Changing an antibody Fv against a bacterial MoaD/ThiS family protein

The target is a bacterial MoaD/ThiS family protein, with this sequence: MNDTVDQTVEVKVELFGRARIAADRREVTVVVPNRAGARDVAAALLESCPELEGLAVLEDGSGLLESYTLNLNGTTFIGESPVPIEPGDTLLLFSSQAGG

The starting Fv, numbered sequentially along each chain: VH: QVQLQQSDAELVKPGASVKISCKASGYDFTDYDMHWAKQKPEQGLEWIGYIDPPSGDTKYNEKFKGKATLTADKSSSTAYMQLNSLTSEDSAVYFCKRNYKRHWGQGTTLTVSS VL: DIQMTQSPASLSVSVGETVTITCRASENIHDGLAWYQQKQGKSPQLLVYAADLRADGVPSRFSGSGSGTQYSLKINSLQSEDFGSYYCQHFEGIPLTFGGGTRLEIK

Predicted complex (target, then binder):
Amino acid sequence: MNDTVDQTVEVKVELFGRARIAADRREVTVVVPNRAGARDVAAALLESCPELEGLAVLEDGSGLLESYTLNLNGTTFIGESPVPIEPGDTLLLFSSQAGG
Amino acid sequence: QVQLQQSDAELVKPGASVKISCKASGYDFTDYDMHWAKQKPEQGLEWIGYIDPPSGDTKYNEKFKGKATLTADKSSSTAYMQLNSLTSEDSAVYFCKRNYKRHWGQGTTLTVSS
Amino acid sequence: DIQMTQSPASLSVSVGETVTITCRASENIHDGLAWYQQKQGKSPQLLVYAADLRADGVPSRFSGSGSGTQYSLKINSLQSEDFGSYYCQHFEGIPLTFGGGTRLEIK
């Protein structure tokens, strides 16, 4: 077969703390690959919500600030390795406090 | 220009109910949650809850469950808060607020007096 | 529920002085905090959001700081128009609790 069609999915990212206020939203909808890692989500967040630049997302959109983590549906950490993202999934963007 | 216009002051008897309105203009009403807060004279602010206008989903401070009911009418861009079984403890100024930043309504004074 | 302890409850100061108002959260709120000023008979007005970001049009003499559970609003070189009440509010999770307020009176 010739070409492979890339697929994307709309997914909600729930925001907490500083990110929630800066975005002025408790959640944002982003478009990510249907297999996405933290870098894919960071890029999509910056595109959908520029207010997060330098607060949760690196200024160049290449990833999250080191103090932020992503969780899928409250159960699974999302790191650099892509995981399946399905319609109806929710991503959670948390900040962690230093010292742990 | 974002504006949140609340209904006029109310003077009501104990045991009655009241419905306070908050009409939004200058933005897409369905893009933001509407929050409500209570402030008794010379006292602090209490967060009551919010409503998500497109879905009608609500979240409440447990203290106000059963006291307050939040609704929204998308066609008129208006959020409502109904307060039931009024007592003198419900006398306060009530504010609506869009999400988390700067946009507050002007306040609605409720006086519950026999 | 996350409790917000704000201090002092009231303060009487002269024009030109520097004041600091504090809010302590009962658990980490991850800089999800705003500061408001409220003049008598008016709605609260945003001063600082996300703990340390000054809202547009707010004078630079207002600054927010802190992290974790400990947050402060500082007013340098107090002006006569700064009197009123001040509140913090967190947005980490419901209920979105306010601090108890600080009444700032100008001598």

All structures and outcomes here are computational predictions of the binding interface, and none was measured.

The first design combined heavy-chain Y50->H with light-chain Y49->M, and it ranked lower than the start. Y50, in CDR-H2, had hydrogen-bonded to target R26 and rested against it, whereas histidine kept only the packing. Y49, a framework residue, had covered I21 and A22 on a target helix, but methionine reached only I21. Each replacement did part of a tyrosine's job, which may explain the drop.

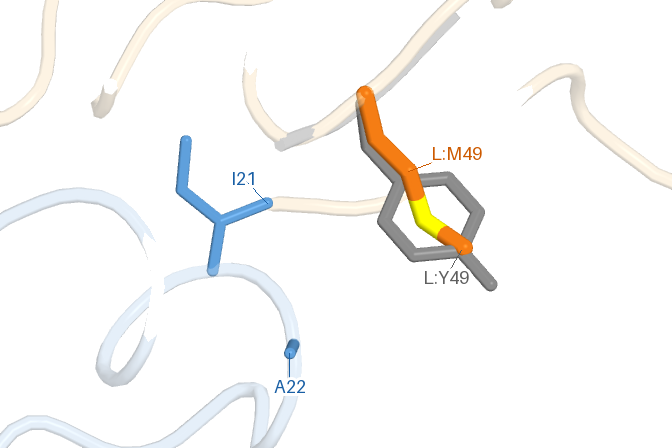
Light-chain Y49->M beside target I21 and A22, with the old side chain in gray, the new one in orange and target residues in blue. Each close-up shows one of several predicted models, with close polar atoms joined by dashes; the text follows the consensus of the predictions, so the two can differ.

With heavy-chain Y50->K and light-chain Y49->F, the modelled interaction got weaker than at the start. The complex could not be placed reliably, so there were no new contacts to read. A lysine might be unwelcome beside the positive target R26, but that is only an inference.

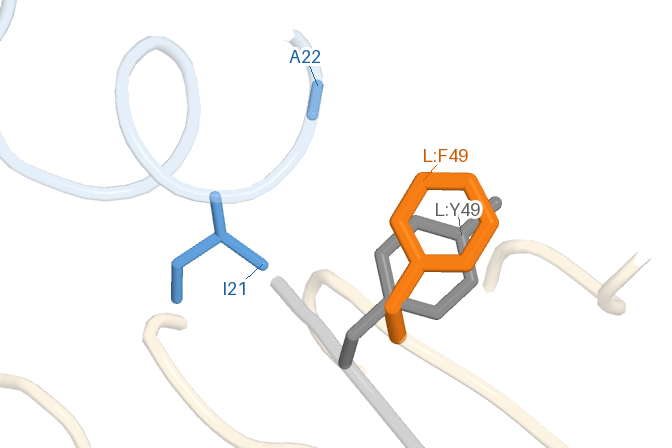
Light-chain Y49->F with target I21 and A22.

Pairing heavy-chain Y100->F with light-chain H30->G made predicted affinity far lower. In the starting design, Y100 of CDR-H3 lay against target R20, D24, R25 and R26, while H30 of CDR-L1 hydrogen-bonded to the backbone of target R18 and S95. No dependable pose emerged. Glycine removes a side chain and can loosen a loop, though this pair alone could not assign blame.

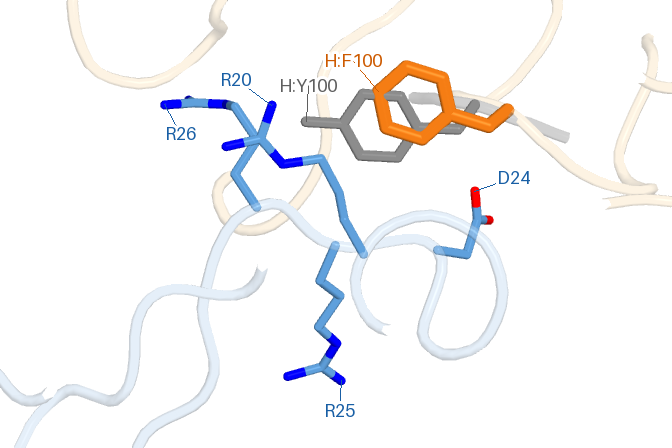
Heavy-chain Y100->F among target R20, D24, R25 and R26.

Heavy-chain P54->K and light-chain I94->D together were predicted to be helpful. Neither original residue had a consistent contact, and K54 in CDR-H2 had none at this stage either. D94 in CDR-L3, however, formed a salt bridge with target R20. An acid beside that arginine is a plausible source of the gain, even though heavy-chain R98 lost its salt bridge to target D24. This design became the current lead, and both changes were carried forward.

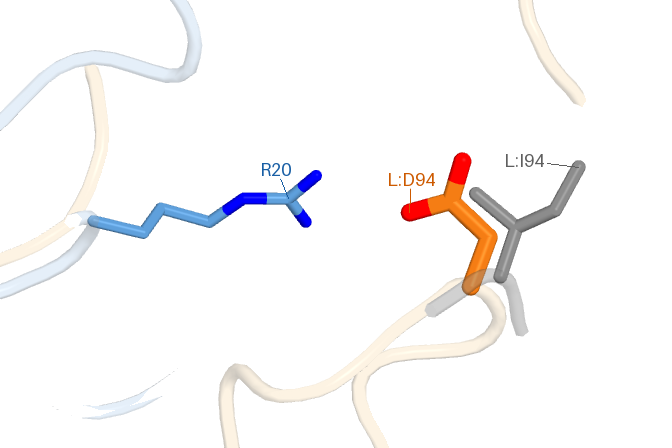
Light-chain I94->D and target R20.

Next came heavy-chain Y50->I with light-chain L33->K, which ranked below the current lead. Isoleucine has no hydroxyl to offer target R26 and lost touch with it. In CDR-L1, lysine only grazed target I21, as leucine had. Light-chain hydrogen bonds to target R18 and G17 also disappeared, so the disturbance seemed to involve both chains.

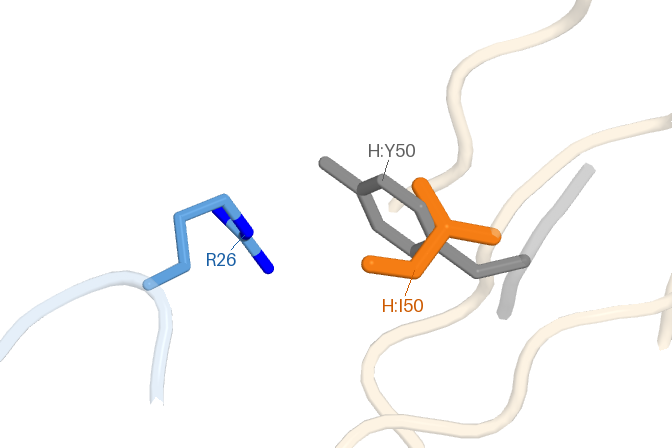
Heavy-chain Y50->I and target R26.

Heavy-chain Y32->R plus light-chain G32->E was expected to reduce affinity. Both CDR1 positions had contributed little, and both gained contacts: R32 formed a salt bridge with target D24, while E32 formed one with target R20 and hydrogen-bonded to the target's G17 backbone. But R32 also brought positive charge close to target R25, and heavy-chain Y50 and Y100 loosened their hold on target R26. Those costs may have outweighed the new charge pairs.

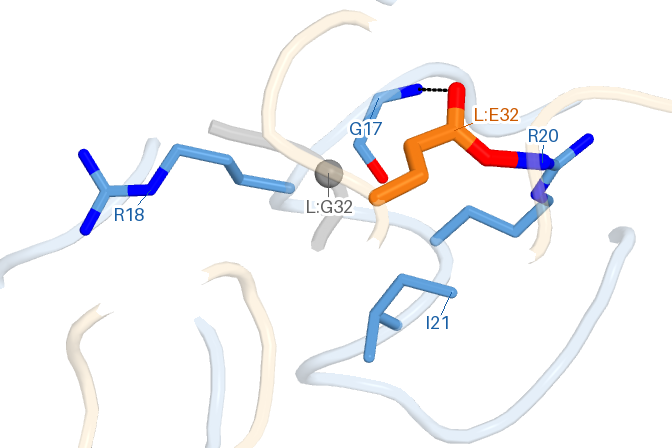
Light-chain G32->E near target G17, R18, R20 and I21.

For heavy-chain K101->F with light-chain F91->H, the modelled interaction was much weaker. K101 in CDR-H3 had packed and hydrogen-bonded at target A22 and D24, and F91 in CDR-L3 had leaned on target I21. The new pose was too uncertain to interpret. A rigid ring may fit poorly at 101, and histidine is a more polar partner for isoleucine, so either change could have contributed.

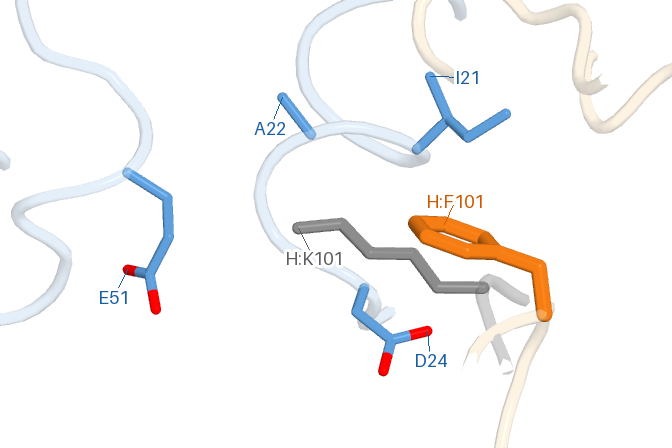
Heavy-chain K101->F with target I21, A22, D24 and E51.

Heavy-chain Y100->F returned alongside light-chain E92->D, and the pair was predicted to be harmless, ranking about level with the current lead. Phenylalanine preserved the packing on target R20, D24, R25 and R26, along with the backbone hydrogen bond to D24. The shorter acid in CDR-L3 still bonded to the target's G17 backbone. The Y100 hydroxyl therefore looked dispensable, which casts suspicion on light-chain H30->G in the earlier pairing. Neither change was kept.

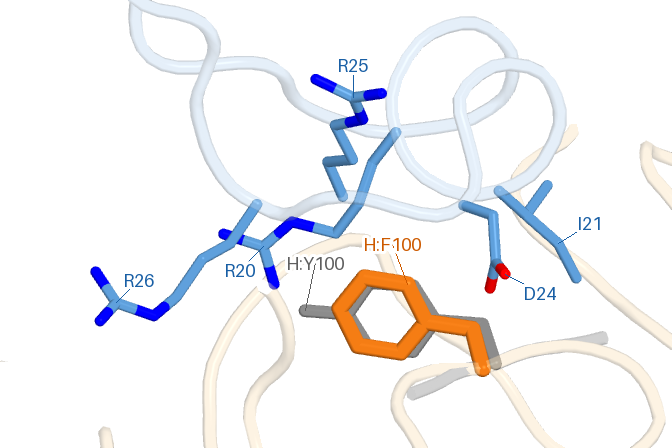
Heavy-chain Y100->F against target R20, I21, D24, R25 and R26.

The light-chain changes H30->E and Y49->V lowered predicted affinity. Glutamate gave up histidine's backbone hydrogen bond with target R18 and its packing on target S95, and it formed no salt bridge in return. Valine touched target I21 but no longer A22. Light-chain D94 also lost its salt bridge to target R20. Simply putting an acid near an arginine was apparently not enough.

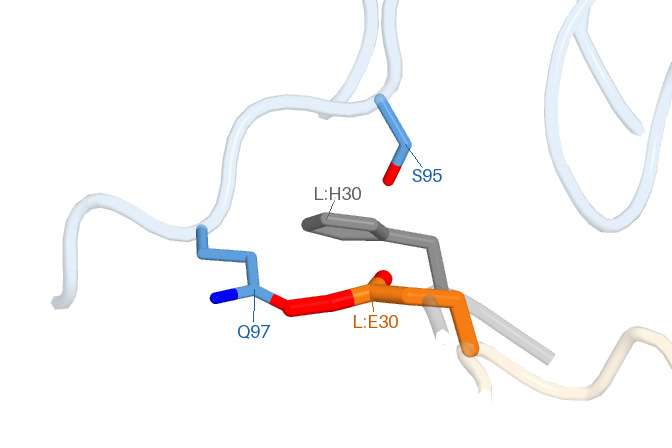
Light-chain H30->E beside target S95 and Q97.

A design carrying heavy-chain D33->P and Y100->F ranked far lower. D33 in CDR-H1 had formed a salt bridge with target R26, whereas proline merely touched target R25. F100 retained only its packing on target D24, and heavy-chain D52 let go of R26 too. Since phenylalanine had been tolerated before, the likelier cause was proline, which removes the charge and constrains the backbone.

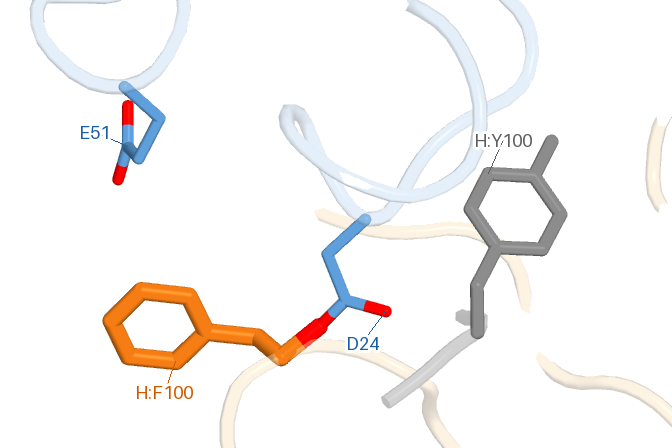
Heavy-chain Y100->F with target D24 and E51, the old binder overlaid on the new pose.

Combining heavy-chain D33->P with K101->R was predicted to be harmful. Proline made no lasting contact, and the salt bridges from heavy-chain positions 33 and 52 to target R26 again vanished. Arginine kept lysine's hydrogen bond to the target's A22 backbone and packed against I21 and D24. The repeated loss at R26 suggested that D33 helps hold this arginine where D52 can reach it.

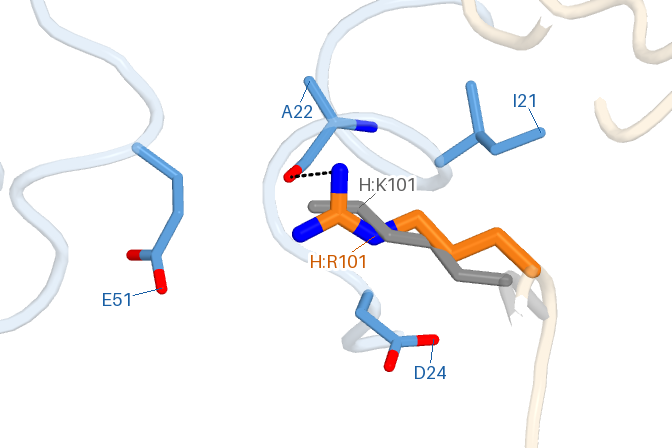
Heavy-chain K101->R near target I21, A22, D24 and E51.

After heavy-chain Y50->V and N99->D, the modelled interaction was weaker. The short valine scarcely reached target R26. In CDR-H3, N99 had hydrogen-bonded to the backbone of target D24; aspartate lacks that amide donor and placed a negative charge beside another. Heavy-chain D52 also lost its salt bridge, while heavy-chain K59 ended up near target R26. Like charges on both sides of this loop probably hurt.

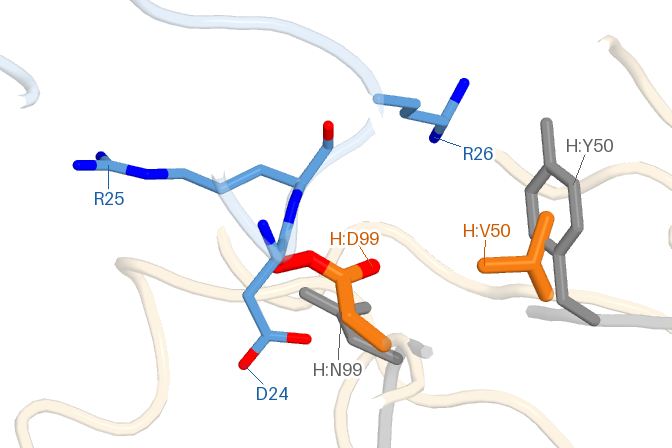
Heavy-chain N99->D and Y50->V with target D24, R25 and R26.

Heavy-chain K101->H with light-chain A50->Y was expected to reduce affinity sharply. A50 in CDR-L2 had sat against target R18 and bonded to it through its backbone, perhaps leaving little room for tyrosine. Histidine meanwhile put another ring at heavy-chain 101. Without a trustworthy model of the complex, both explanations remained guesses.

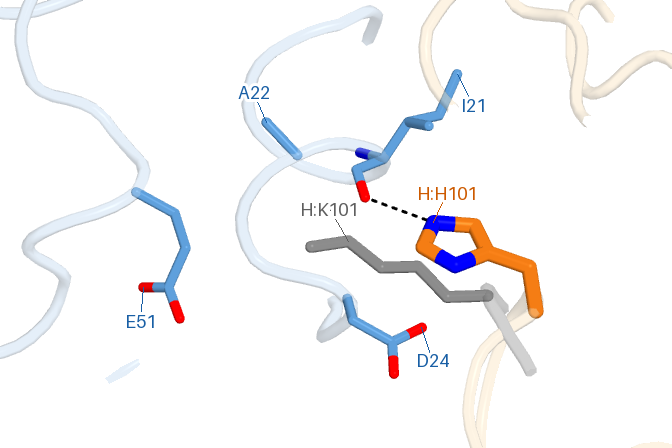
Heavy-chain K101->H with target I21, A22, D24 and E51.

Light-chain N28->T and L96->G left predicted affinity about the same. N28 in CDR-L1 had only brushed target Q97, and threonine settled against target G99. L96 in CDR-L3 had been at the fringe of target R20, and glycine made no regular contact. Both positions seemed peripheral, and the current lead stayed as it was.

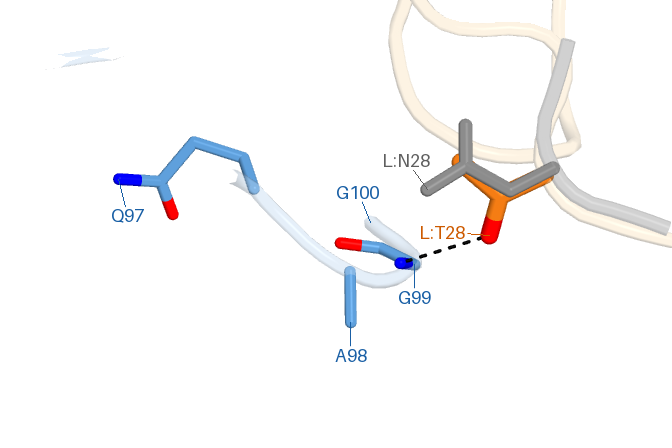
Light-chain N28->T near target Q97, A98, G99 and G100.

With light-chain D52->F and F91->L, the design ranked lower. D52 in CDR-L2 had formed a salt bridge with target R18, which phenylalanine could not replace, and light-chain A50 lost its hydrogen bond to the same arginine. Leucine still packed on target I21 and added a backbone hydrogen bond to target R20. The contacts thus pointed mainly to the missing acid.

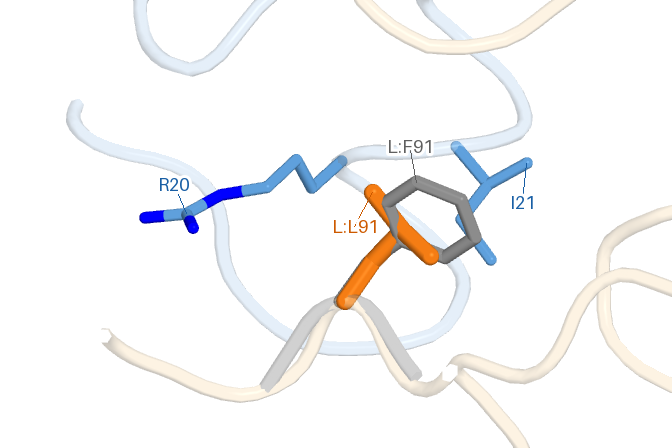
Light-chain F91->L beside target R20 and I21.

Heavy-chain N99->G and K101->I made the modelled interaction stronger. Glycine gave up the hydrogen bond to target D24. Isoleucine traded lysine's contacts at target A22 for hydrophobic packing on target I21, while keeping the backbone bond to D24. The pose shifted: heavy-chain D31 gained a salt bridge with target R25, heavy-chain Y32 packed on D24 and R25, and heavy-chain Y50 left target R26. The pair may have let the heavy chain seat better overall. This became the current lead, with both changes retained.

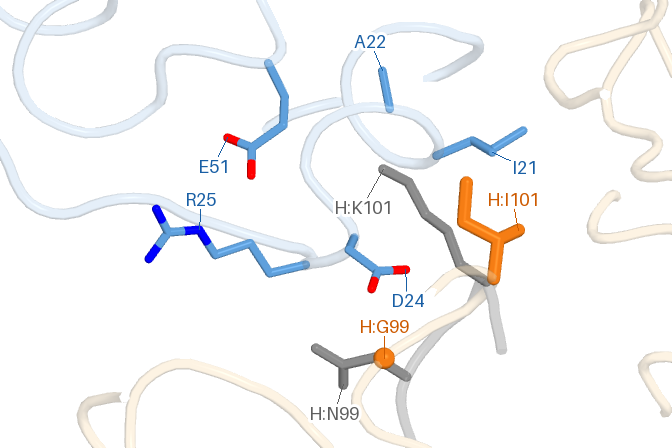
Heavy-chain K101->I and N99->G with target I21, A22, D24, R25 and E51.

Adding heavy-chain S55->N and light-chain G32->L raised predicted affinity. Position 55 in CDR-H2 had no stable contact before or after. Leucine packed against target G17 and R18, where glycine had only skimmed I21, and heavy-chain Y100 gained packing on target I21. Filling that space with a nonpolar side chain is the likelier explanation, although it was not tested alone. Both changes went into the current lead.

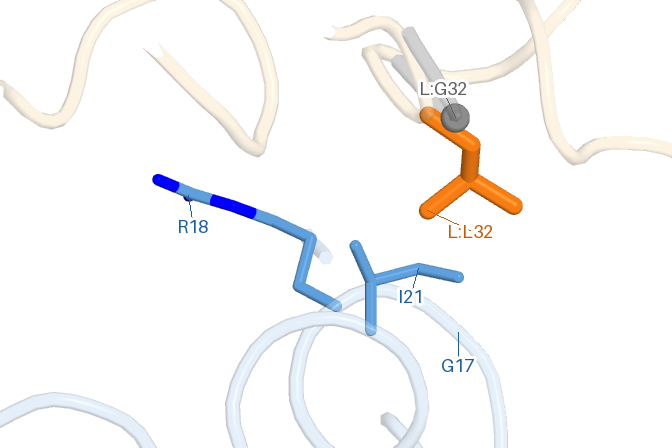
Light-chain G32->L with target G17, R18 and I21.

Heavy-chain G99->N with Y100->H ranked far lower. Asparagine recovered its hydrogen bond to the target's D24 backbone, and histidine added one to target R20. However, the smaller ring no longer packed on target D24 and R25, and heavy-chain D31 and Y32 lost packing on that loop as well. The added hydrogen bonds apparently could not make up for the lost surface contact.

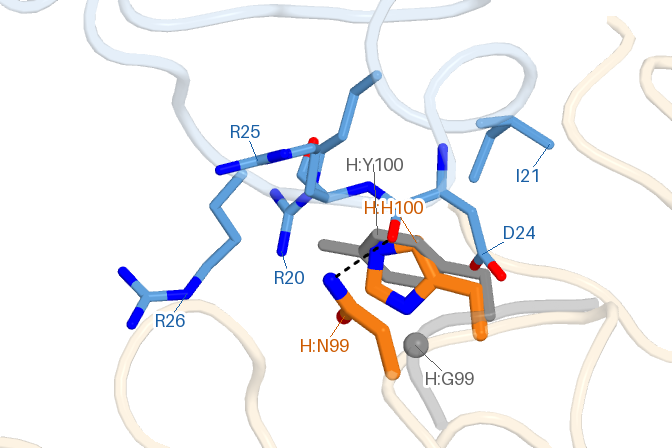
Heavy-chain Y100->H and G99->N among target R20, I21, D24, R25 and R26.

The best design overall carried heavy-chain P54->K, S55->N, N99->G and K101->I with light-chain G32->L and I94->D. It ranked far higher than the start, and its interface was predicted with confidence. In that model, heavy-chain K54 reached target E27, while the salt bridge from light-chain D94 was no longer among the contacts, so the first explanation for that pair may be incomplete.

Its sequence is: VH: QVQLQQSDAELVKPGASVKISCKASGYDFTDYDMHWAKQKPEQGLEWIGYIDPKNGDTKYNEKFKGKATLTADKSSSTAYMQLNSLTSEDSAVYFCKRGYIRHWGQGTTLTVSS VL: DIQMTQSPASLSVSVGETVTITCRASENIHDLLAWYQQKQGKSPQLLVYAADLRADGVPSRFSGSGSGTQYSLKINSLQSEDFGSYYCQHFEGDPLTFGGGTRLEIK

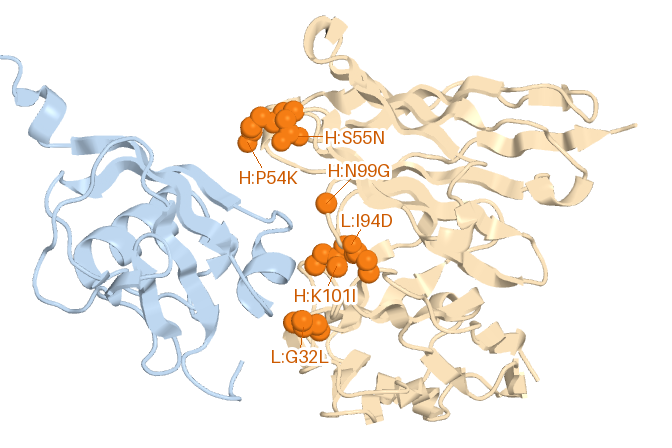
The whole final complex, with the target in pale blue, the binder in pale orange and side chains that differ from the start as orange spheres.

Against this target, the predictions favor a binder that grips the stretch from G17 to E27 and meets its arginines with well-placed acids: light-chain D52 for target R18, heavy-chain D31 for target R25, and heavy-chain D33 and D52 for target R26. A basic side chain at heavy-chain 54 can pair with target E27.

In the center, they favor a large aromatic at heavy-chain 100, with tyrosine or phenylalanine both able to serve, and nonpolar packing on target I21 from heavy-chain I101 and light-chain F91. Glycine at heavy-chain 99 accompanied that arrangement, with heavy-chain Y32 covering target D24 and R25, and heavy-chain R102 contacting target A22 and D24. On the light chain, L32 and the small A50 suit target R18, and Y49 covers target A22.

The predictions argue against proline at heavy-chain 33, rings at heavy-chain 101, histidine at heavy-chain 100, and like charges beside target D24, R25 or R26. Every design that replaced heavy-chain Y50, light-chain Y49 or light-chain H30 also ranked lower. Because all changes came in pairs, these single-position preferences remain inferences, but the models repeatedly favored keeping the charge pairs and packing over simply adding hydrogen bonds.